# Editing an antibody against a FeoC domain protein

The target was the transcriptional regulator HTH-type FeoC domain-containing protein from Prosthecochloris.

Target sequence: MTLSDIKQHLSANGPATMSGLCTTFKTTKDTIEPLLEQWIRKGRITQLQQEEHTCNSAGSCSCCNDHKEMKTWYAWRGNA

Starting antibody Fv, with heavy and light chains each numbered sequentially: VH: EVQLVESGGGLVQPGGSLRLSCAASGFTFSDYEIHWVRQAPGKGLEWVAYIRVENDETYYADSVKGRFTISADTSKNTAYLQMNSLRAEDTAVYYCARNSPGLSYPVTGLDYWGQGTLVTVSS VL: DIQMTQSPSSLSASVGDRVTITCRASQSIYFMLAWYQQKPGKAPKLLIYSANNLQSGVPSRFSGSRSGTDFTLTISSLQPEDFATYYCQQLKFDEYTFGQGTKVEIK

Predicted complex (target, then binder):
Amino acid sequence: MTLSDIKQHLSANGPATMSGLCTTFKTTKDTIEPLLEQWIRKGRITQLQQEEHTCNSAGSCSCCNDHKEMKTWYAWRGNA
Amino acid sequence: EVQLVESGGGLVQPGGSLRLSCAASGFTFSDYEIHWVRQAPGKGLEWVAYIRVENDETYYADSVKGRFTISADTSKNTAYLQMNSLRAEDTAVYYCARNSPGLSYPVTGLDYWGQGTLVTVSS
Amino acid sequence: DIQMTQSPSSLSASVGDRVTITCRASQSIYFMLAWYQQKPGKAPKLLIYSANNLQSGVPSRFSGSRSGTDFTLTISSLQPEDFATYYCQQLKFDEYTFGQGTKVEIK
């Protein structure tokens, strides 16, 4: 995946977590993080704190209001 | 302690020029954006411009584009707003404020503001 | 150009009232919205970032929520120090647009 692939994904789909990006691009944190950092230095990706509803272990549903986790999200800033 | 201090406001005639300064302290200046936001008397907030200090990337509101120039001097931890071709509708209190692009903390918003400096454009 | 439509433009309320202020974006900004409080003669103060995160030092009676492009600031029990003007701001697009403001006055 390229810098442009990351831009297109975040621009089209909105903010994503590191785990979401790794799943989407079939990659690892060590591979994608330097590319995200390039966009962050350019001011085009910003890091945000926001809740993600997750299931606890064993596949519990995230529909419960008691299973909130604060995570870092990566969001595209600016016009496409 | 994070501080932003504006200076350079005053009375100027239409068509004139003025340079505002925003002296920053208490944070790593190059890690942040510096924004200018103005407020005309009795009116709401209007975003004017920002600079990404690390790479000098700049953005302007349409109402000021071509007339105003934002810059930063990292050796002085100071941002500037050069205002040219001033009009009566530019009369406002001008605030500077910082925004984190997310490298250190994911607080997205203008979390620290200066006290404001008044610009009056009048015949 | 993105527009941020804030309502109401003003309201009157009593101490202890629940106050709700809304802001609508003309296009999707996801959760990239901040709320500010401004008292006369003072600079604005950040209350809420990323639509619903409370800034450090802000009382818990303030909360933010999002439904699509509609954003809400709620004060659960209005206090004397909360009489002020409130602004939303979008941070998705380069034109960092503010809403026109909501003045909360003593009834």

Each variant's structure and change in binding were computed predictions, not measurements.

1. Next to the starting design, the light N52S/N53L mutant was predicted to bind better, and it became the current lead. Light S52 kept the asparagine's hydrogen bond to target Q50. Light L53 traded a hydrogen bond to the target Q49 backbone for packing against target Q49, Q50 and M70, while light D94 gained a salt bridge to target R77. Leucine plausibly suited the nonpolar methionine, though neither edit was tested alone.

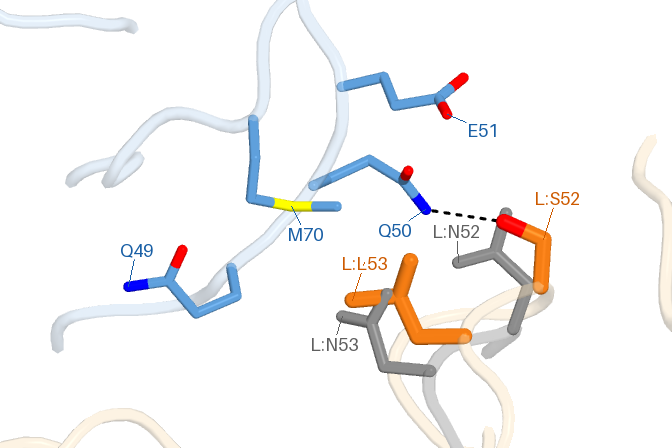
Light N52S/N53L near target Q49, Q50, E51 and M70, with old side chains gray, new ones orange and target residues blue. Only one of the repeated predictions is pictured each time, with dashes for its possible hydrogen bonds; the text counts only contacts that most of the models share.

2. Placed in the current lead, heavy E33Y/Y50D seemed strongly unfavorable to predicted binding. Heavy E33 had formed a salt bridge with target R77, whereas the tyrosine only grazed target G43 and R77. Heavy D50 replaced a hydrogen bond to that arginine with a salt bridge, but light D94 lost its own. Apparently the placement of the acids mattered as well as their charge.

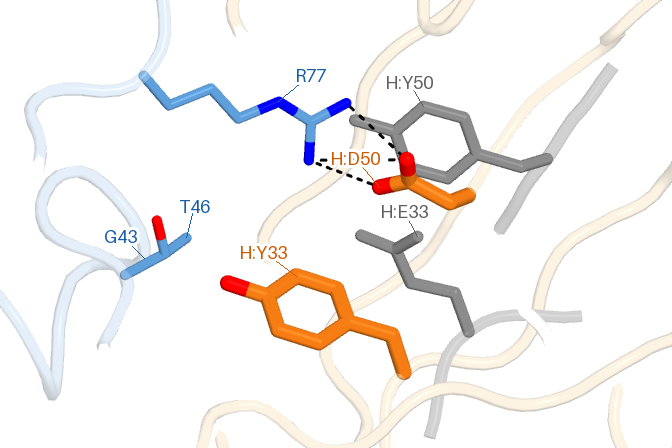
Heavy E33Y/Y50D with target G43, T46 and R77.

3. The predicted affinity of the heavy G102F/light L53T mutant was roughly maintained, and the current lead stayed. Heavy F102 lost the glycine's backbone hydrogen bonds to target Q47 and merely brushed it. Light T53 exchanged the leucine's packing for a hydrogen bond to the target E51 backbone. Both edits may have been harmless, or their effects may have canceled.

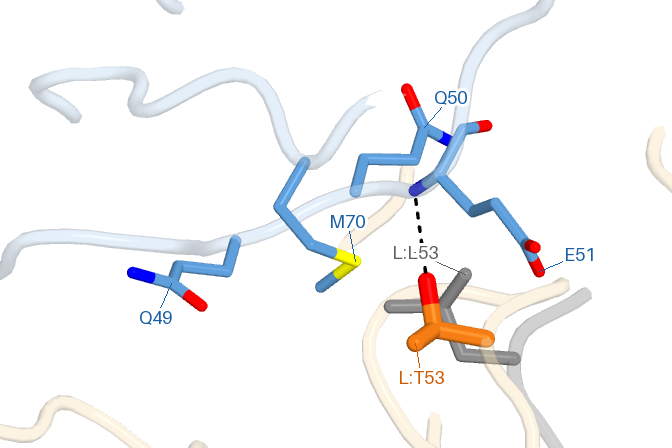
Light L53T with target Q49, Q50, E51 and M70.

4. Heavy E54Y/light F93Y was evaluated for its effect on binding, and the prediction was favorable, so both edits were carried forward. Heavy Y54 lay against target R41, and light Y93 against target G78 and N79, where the old residues had made only glancing contact. Aromatic rings can rest along arginine side chains and exposed backbone, so either tyrosine could have helped.

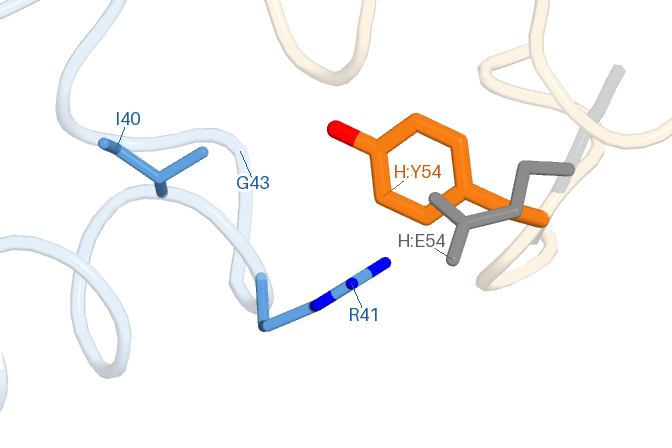
Heavy E54Y with target I40, R41 and G43.

5. According to the prediction, the light S50K mutant bound far worse than the current lead. The serine had hydrogen-bonded to the target Q49 backbone and, through its own backbone, to target Q50. Lysine instead reached the target Q47 backbone and leaned on target L48, while heavy Y50 and G102 lost hydrogen bonds. The long side chain probably forced a shift in the pose.

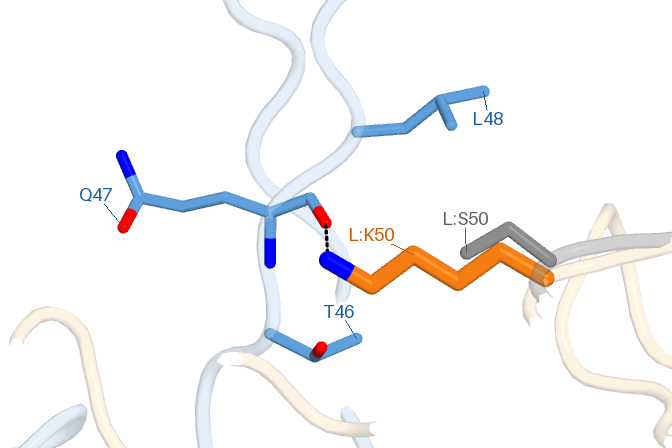
Light S50K with target T46, Q47 and L48, the old binder overlaid on the new pose.

6. Next to the current lead, the light D94L mutant was expected to bind worse. The aspartate had formed salt bridges with target R44 and R77, whereas leucine only rested against the latter. Heavy Y59 also lost its hydrogen bond to target R44. Nonpolar contact seemed a poor substitute for negative charge beside these arginines.

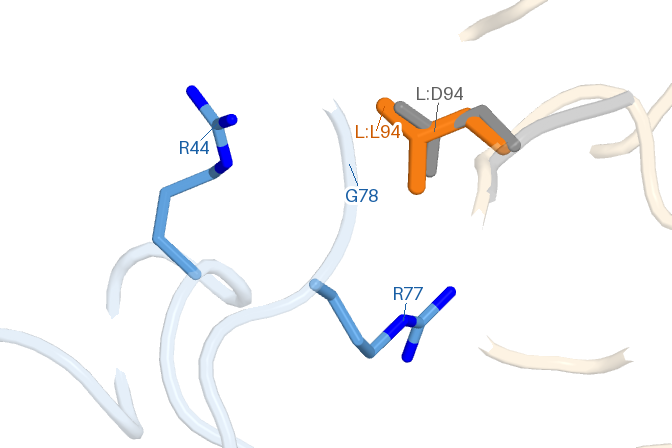
Light D94L with target R44, R77 and G78.

7. In the current lead, heavy E33A/G102T appeared highly unfavorable to modelled binding. No reliable pose emerged, so the new contacts were unknown. Alanine removed the charge that had paired with target R77, and threonine may have restricted the glycine backbone that had bonded to target Q47. Either could have caused the loss.

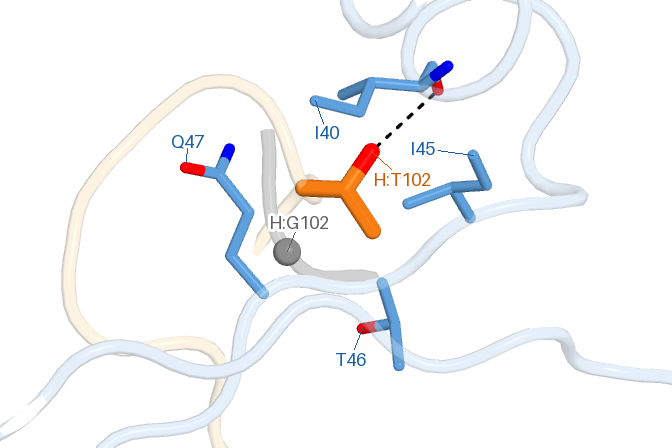
Heavy G102T with target I40, I45, T46 and Q47.

8. The light S50Q mutant's computed affinity decreased sharply. Glutamine kept the serine's hydrogen bonds and added packing against target L48 and Q49. However, heavy P106 came off target L48, light S52 lost its bond to target Q50, and light Y93 left target G78. As with lysine, extra bulk here seemed to disturb contacts elsewhere.

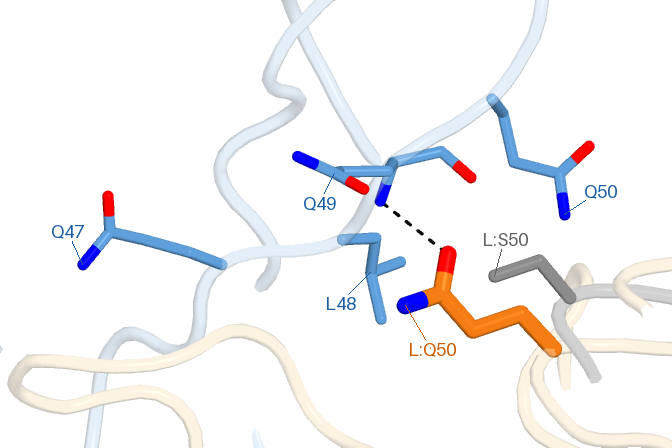
Light S50Q with target Q47, L48, Q49 and Q50.

9. Light L53E was assessed for binding, and the predicted effect was strongly unfavorable. The glutamate still touched target Q50 and M70, but left target Q49 and bonded to the target E51 backbone, bringing like charges together. Uncharged threonine had made that backbone bond in a tolerated mutant, which pointed to repulsion as the likely problem.

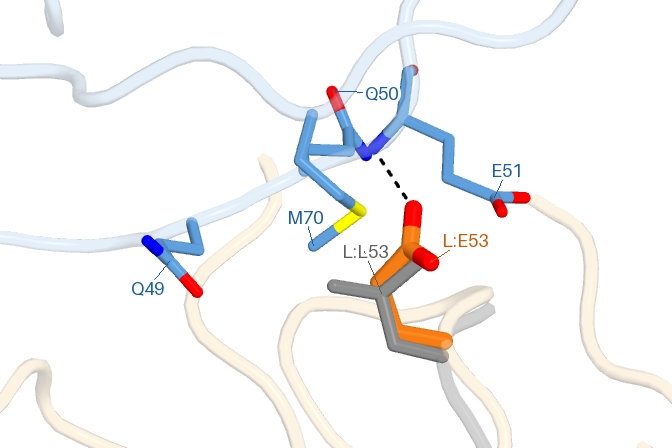
Light L53E with target Q49, Q50, E51 and M70.

10. The prediction had the light F31Y mutant binding far worse than the current lead. Phenylalanine had nestled among target P15, L48, Q50 and W73, and tyrosine retained only the glutamine contact. Hydrogen bonds from heavy Y50, light S50 and light K92 also disappeared. This largely nonpolar patch apparently could not accommodate an added hydroxyl.

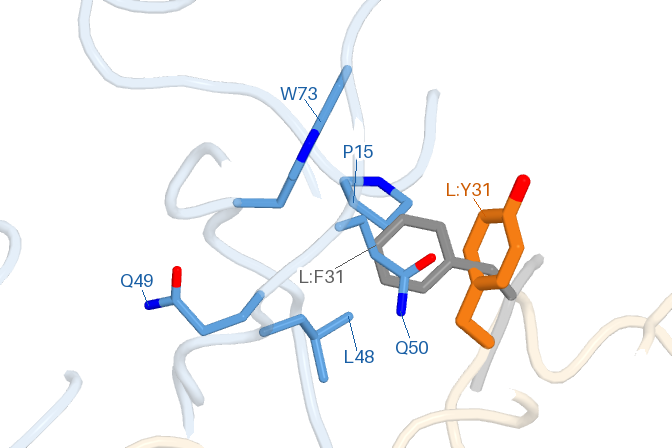
Light F31Y with target P15, L48, Q49, Q50 and W73.

11. Compared with the current lead, the light Y49W mutant was predicted to bind much worse. This framework position went from skimming target Q49 to pressing against it. Meanwhile, heavy Y50 and light D94 lost their bonds to target R77, and heavy Y59 its bond to target R44. The larger ring may have nudged the antibody away from those arginines.

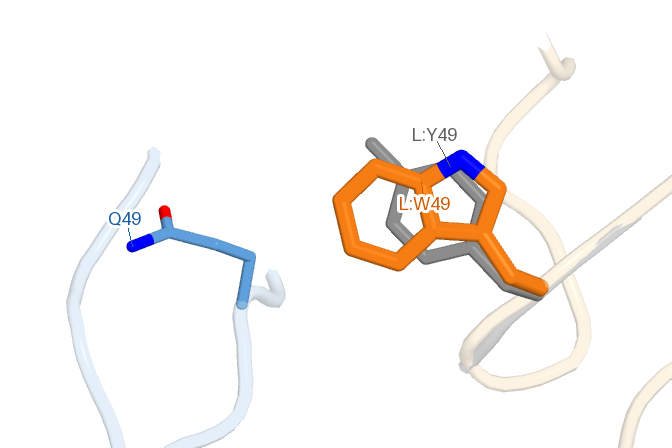
Light Y49W with target Q49.

12. Heavy R52K/light Y96K, placed in the current lead, looked very unfavorable to predicted binding. Heavy R52 had bonded to the target G43 backbone, and light Y96 had both bonded to and lain against target R77. The mutant could not be placed reliably, but swapping that tyrosine for a positive charge beside an arginine was a plausible cause.

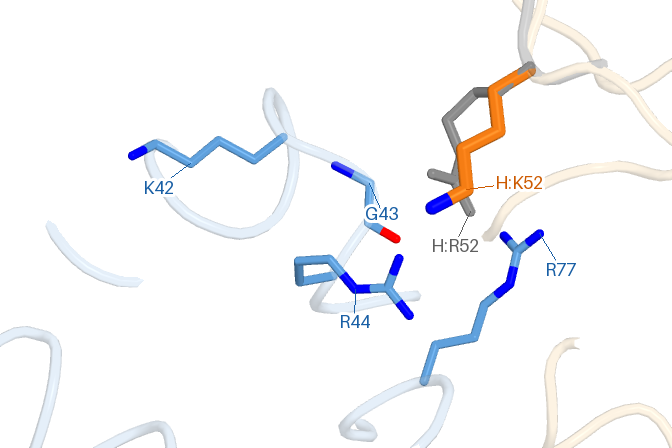
Heavy R52K with target K42, G43, R44 and R77, the mutant overlaid on the earlier design's pose.

13. The expected affinity of the heavy E57K/light Y93N mutant decreased. Heavy E57 had sat at the fringe of target K42 and R44, and lysine, perhaps repelled, made no lasting contact. Light N93 only grazed target G78 and N79, which the tyrosine ring had covered. The charge reversal and the lost packing could not be separated.

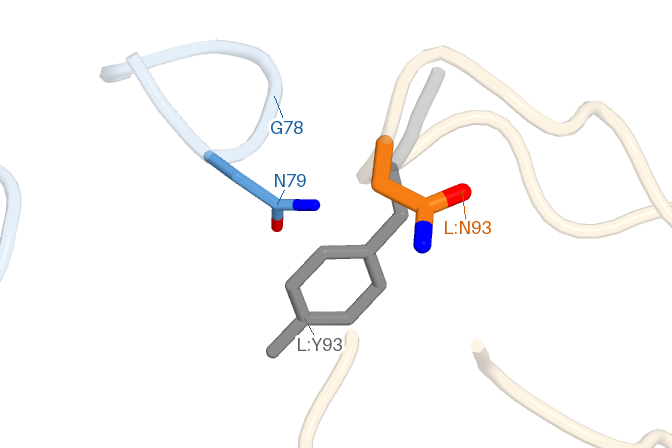
Light Y93N with target G78 and N79.

14. Heavy R52Q was evaluated for binding, and the computed call was favorable, making this mutant the current lead. Glutamine kept the hydrogen bond to the target G43 backbone without holding a positive charge near target R44 and R77. Heavy N55 also gained a bond to the target R41 backbone. Reduced repulsion probably outweighed some lost packing and the loss of heavy Y50's bond to target R77.

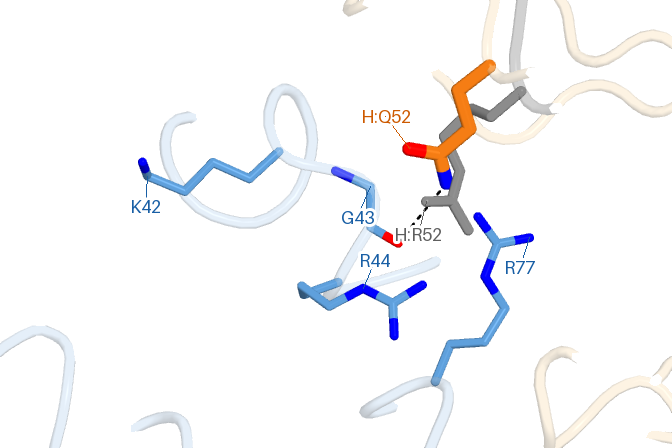
Heavy R52Q with target K42, G43, R44 and R77.

15. According to the prediction, the heavy T108L mutant bound much worse than the current lead. Threonine had made no consistent contact, whereas leucine reached target L48. Heavy V107 lost its backbone pairing with target Q47, heavy P101 took it up, and light K92 and Y93 lost contacts with target G78. The new packing seemed to come at the price of a rearranged CDR-H3.

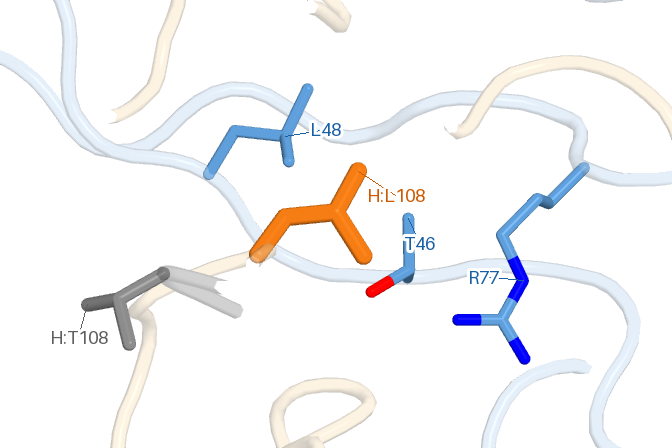
Heavy T108L with target T46, L48 and R77.

16. Next to the current lead, the heavy Q52R/light L91V mutant was modelled as binding far worse. Arginine returned a positive charge beside target R44 and R77, and valine lost the leucine's faint contact with target R77. The drop exceeded the earlier gain from heavy R52Q, suggesting that light L91V also hurt, perhaps by unsettling CDR-L3, which lost contacts with target G78.

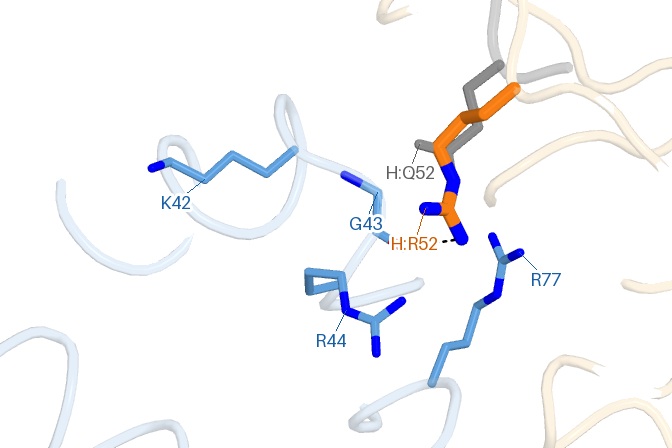
Heavy Q52R with target K42, G43, R44 and R77.

17. Light F31D seemed, in the current lead, to be highly unfavorable to computed binding. It yielded no trustworthy pose. The edit replaced the ring that had sat among target P15, L48, Q50 and W73 with a short, charged side chain, which would probably be costly to bury there.

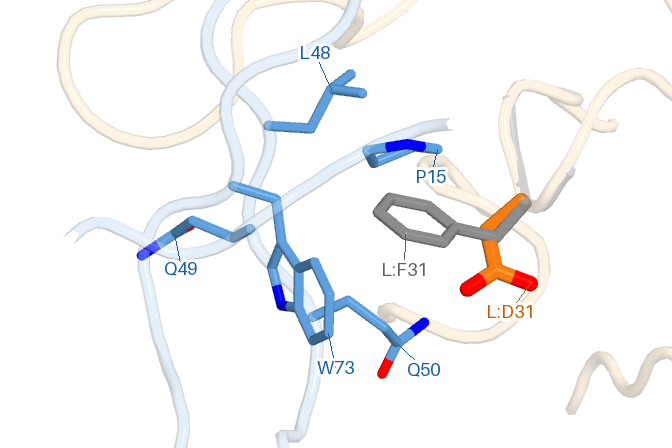
Light F31D with target P15, L48, Q49, Q50 and W73, the mutant overlaid on the earlier design's pose.

18. The light Y49R mutant's predicted affinity decreased. Arginine formed a hydrogen bond with target Q49, which tyrosine had only skimmed, but light K92 and Y93 lost contacts with target G78, and light Y96 no longer rested on target R77. As with tryptophan, closer contact here may have loosened the fit elsewhere.

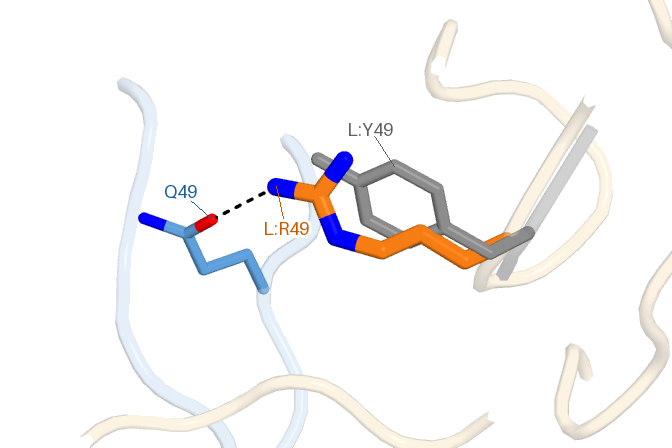
Light Y49R with target Q49.

The best design was mutant 14, carrying heavy R52Q/E54Y and light N52S/N53L/F93Y. It was predicted to bind far better than the start, with a confidently modelled interface.

Final sequence: VH: EVQLVESGGGLVQPGGSLRLSCAASGFTFSDYEIHWVRQAPGKGLEWVAYIQVYNDETYYADSVKGRFTISADTSKNTAYLQMNSLRAEDTAVYYCARNSPGLSYPVTGLDYWGQGTLVTVSS VL: DIQMTQSPSSLSASVGDRVTITCRASQSIYFMLAWYQQKPGKAPKLLIYSASLLQSGVPSRFSGSRSGTDFTLTISSLQPEDFATYYCQQLKYDEYTFGQGTKVEIK

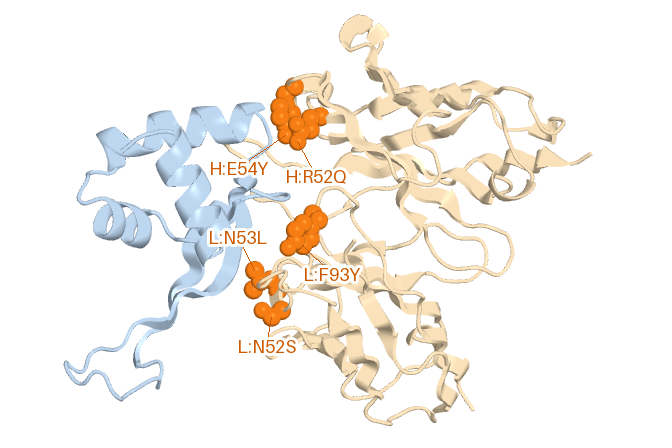
The final complex, with the target pale blue, the antibody pale orange and side chains that differ from the start as orange spheres.

Around target R44 and R77, the predictions favor acids at heavy 33 and light 94, supported by hydrogen-bonding tyrosines at heavy 59 and light 96. They prefer a neutral, polar glutamine at heavy 52, and every mutant that added positive charge near this basic patch fared worse.

At the nonpolar patch of target P15, L48 and W73, they favor phenylalanine at light 31, where even an added hydroxyl was costly. Along target Q47 to Q50, they favor a small serine at light 50 and an undisturbed CDR-H3 backbone. Leucine at light 53, serine at light 52 and tyrosines at heavy 54 and light 93 also appear suitable, though each arrived in a paired edit.

The predictions argue against an acid at light 53 beside target E51, and against longer or bulkier side chains at light 49, light 50 and heavy 108. Those edits made new local contacts while breaking others across the interface.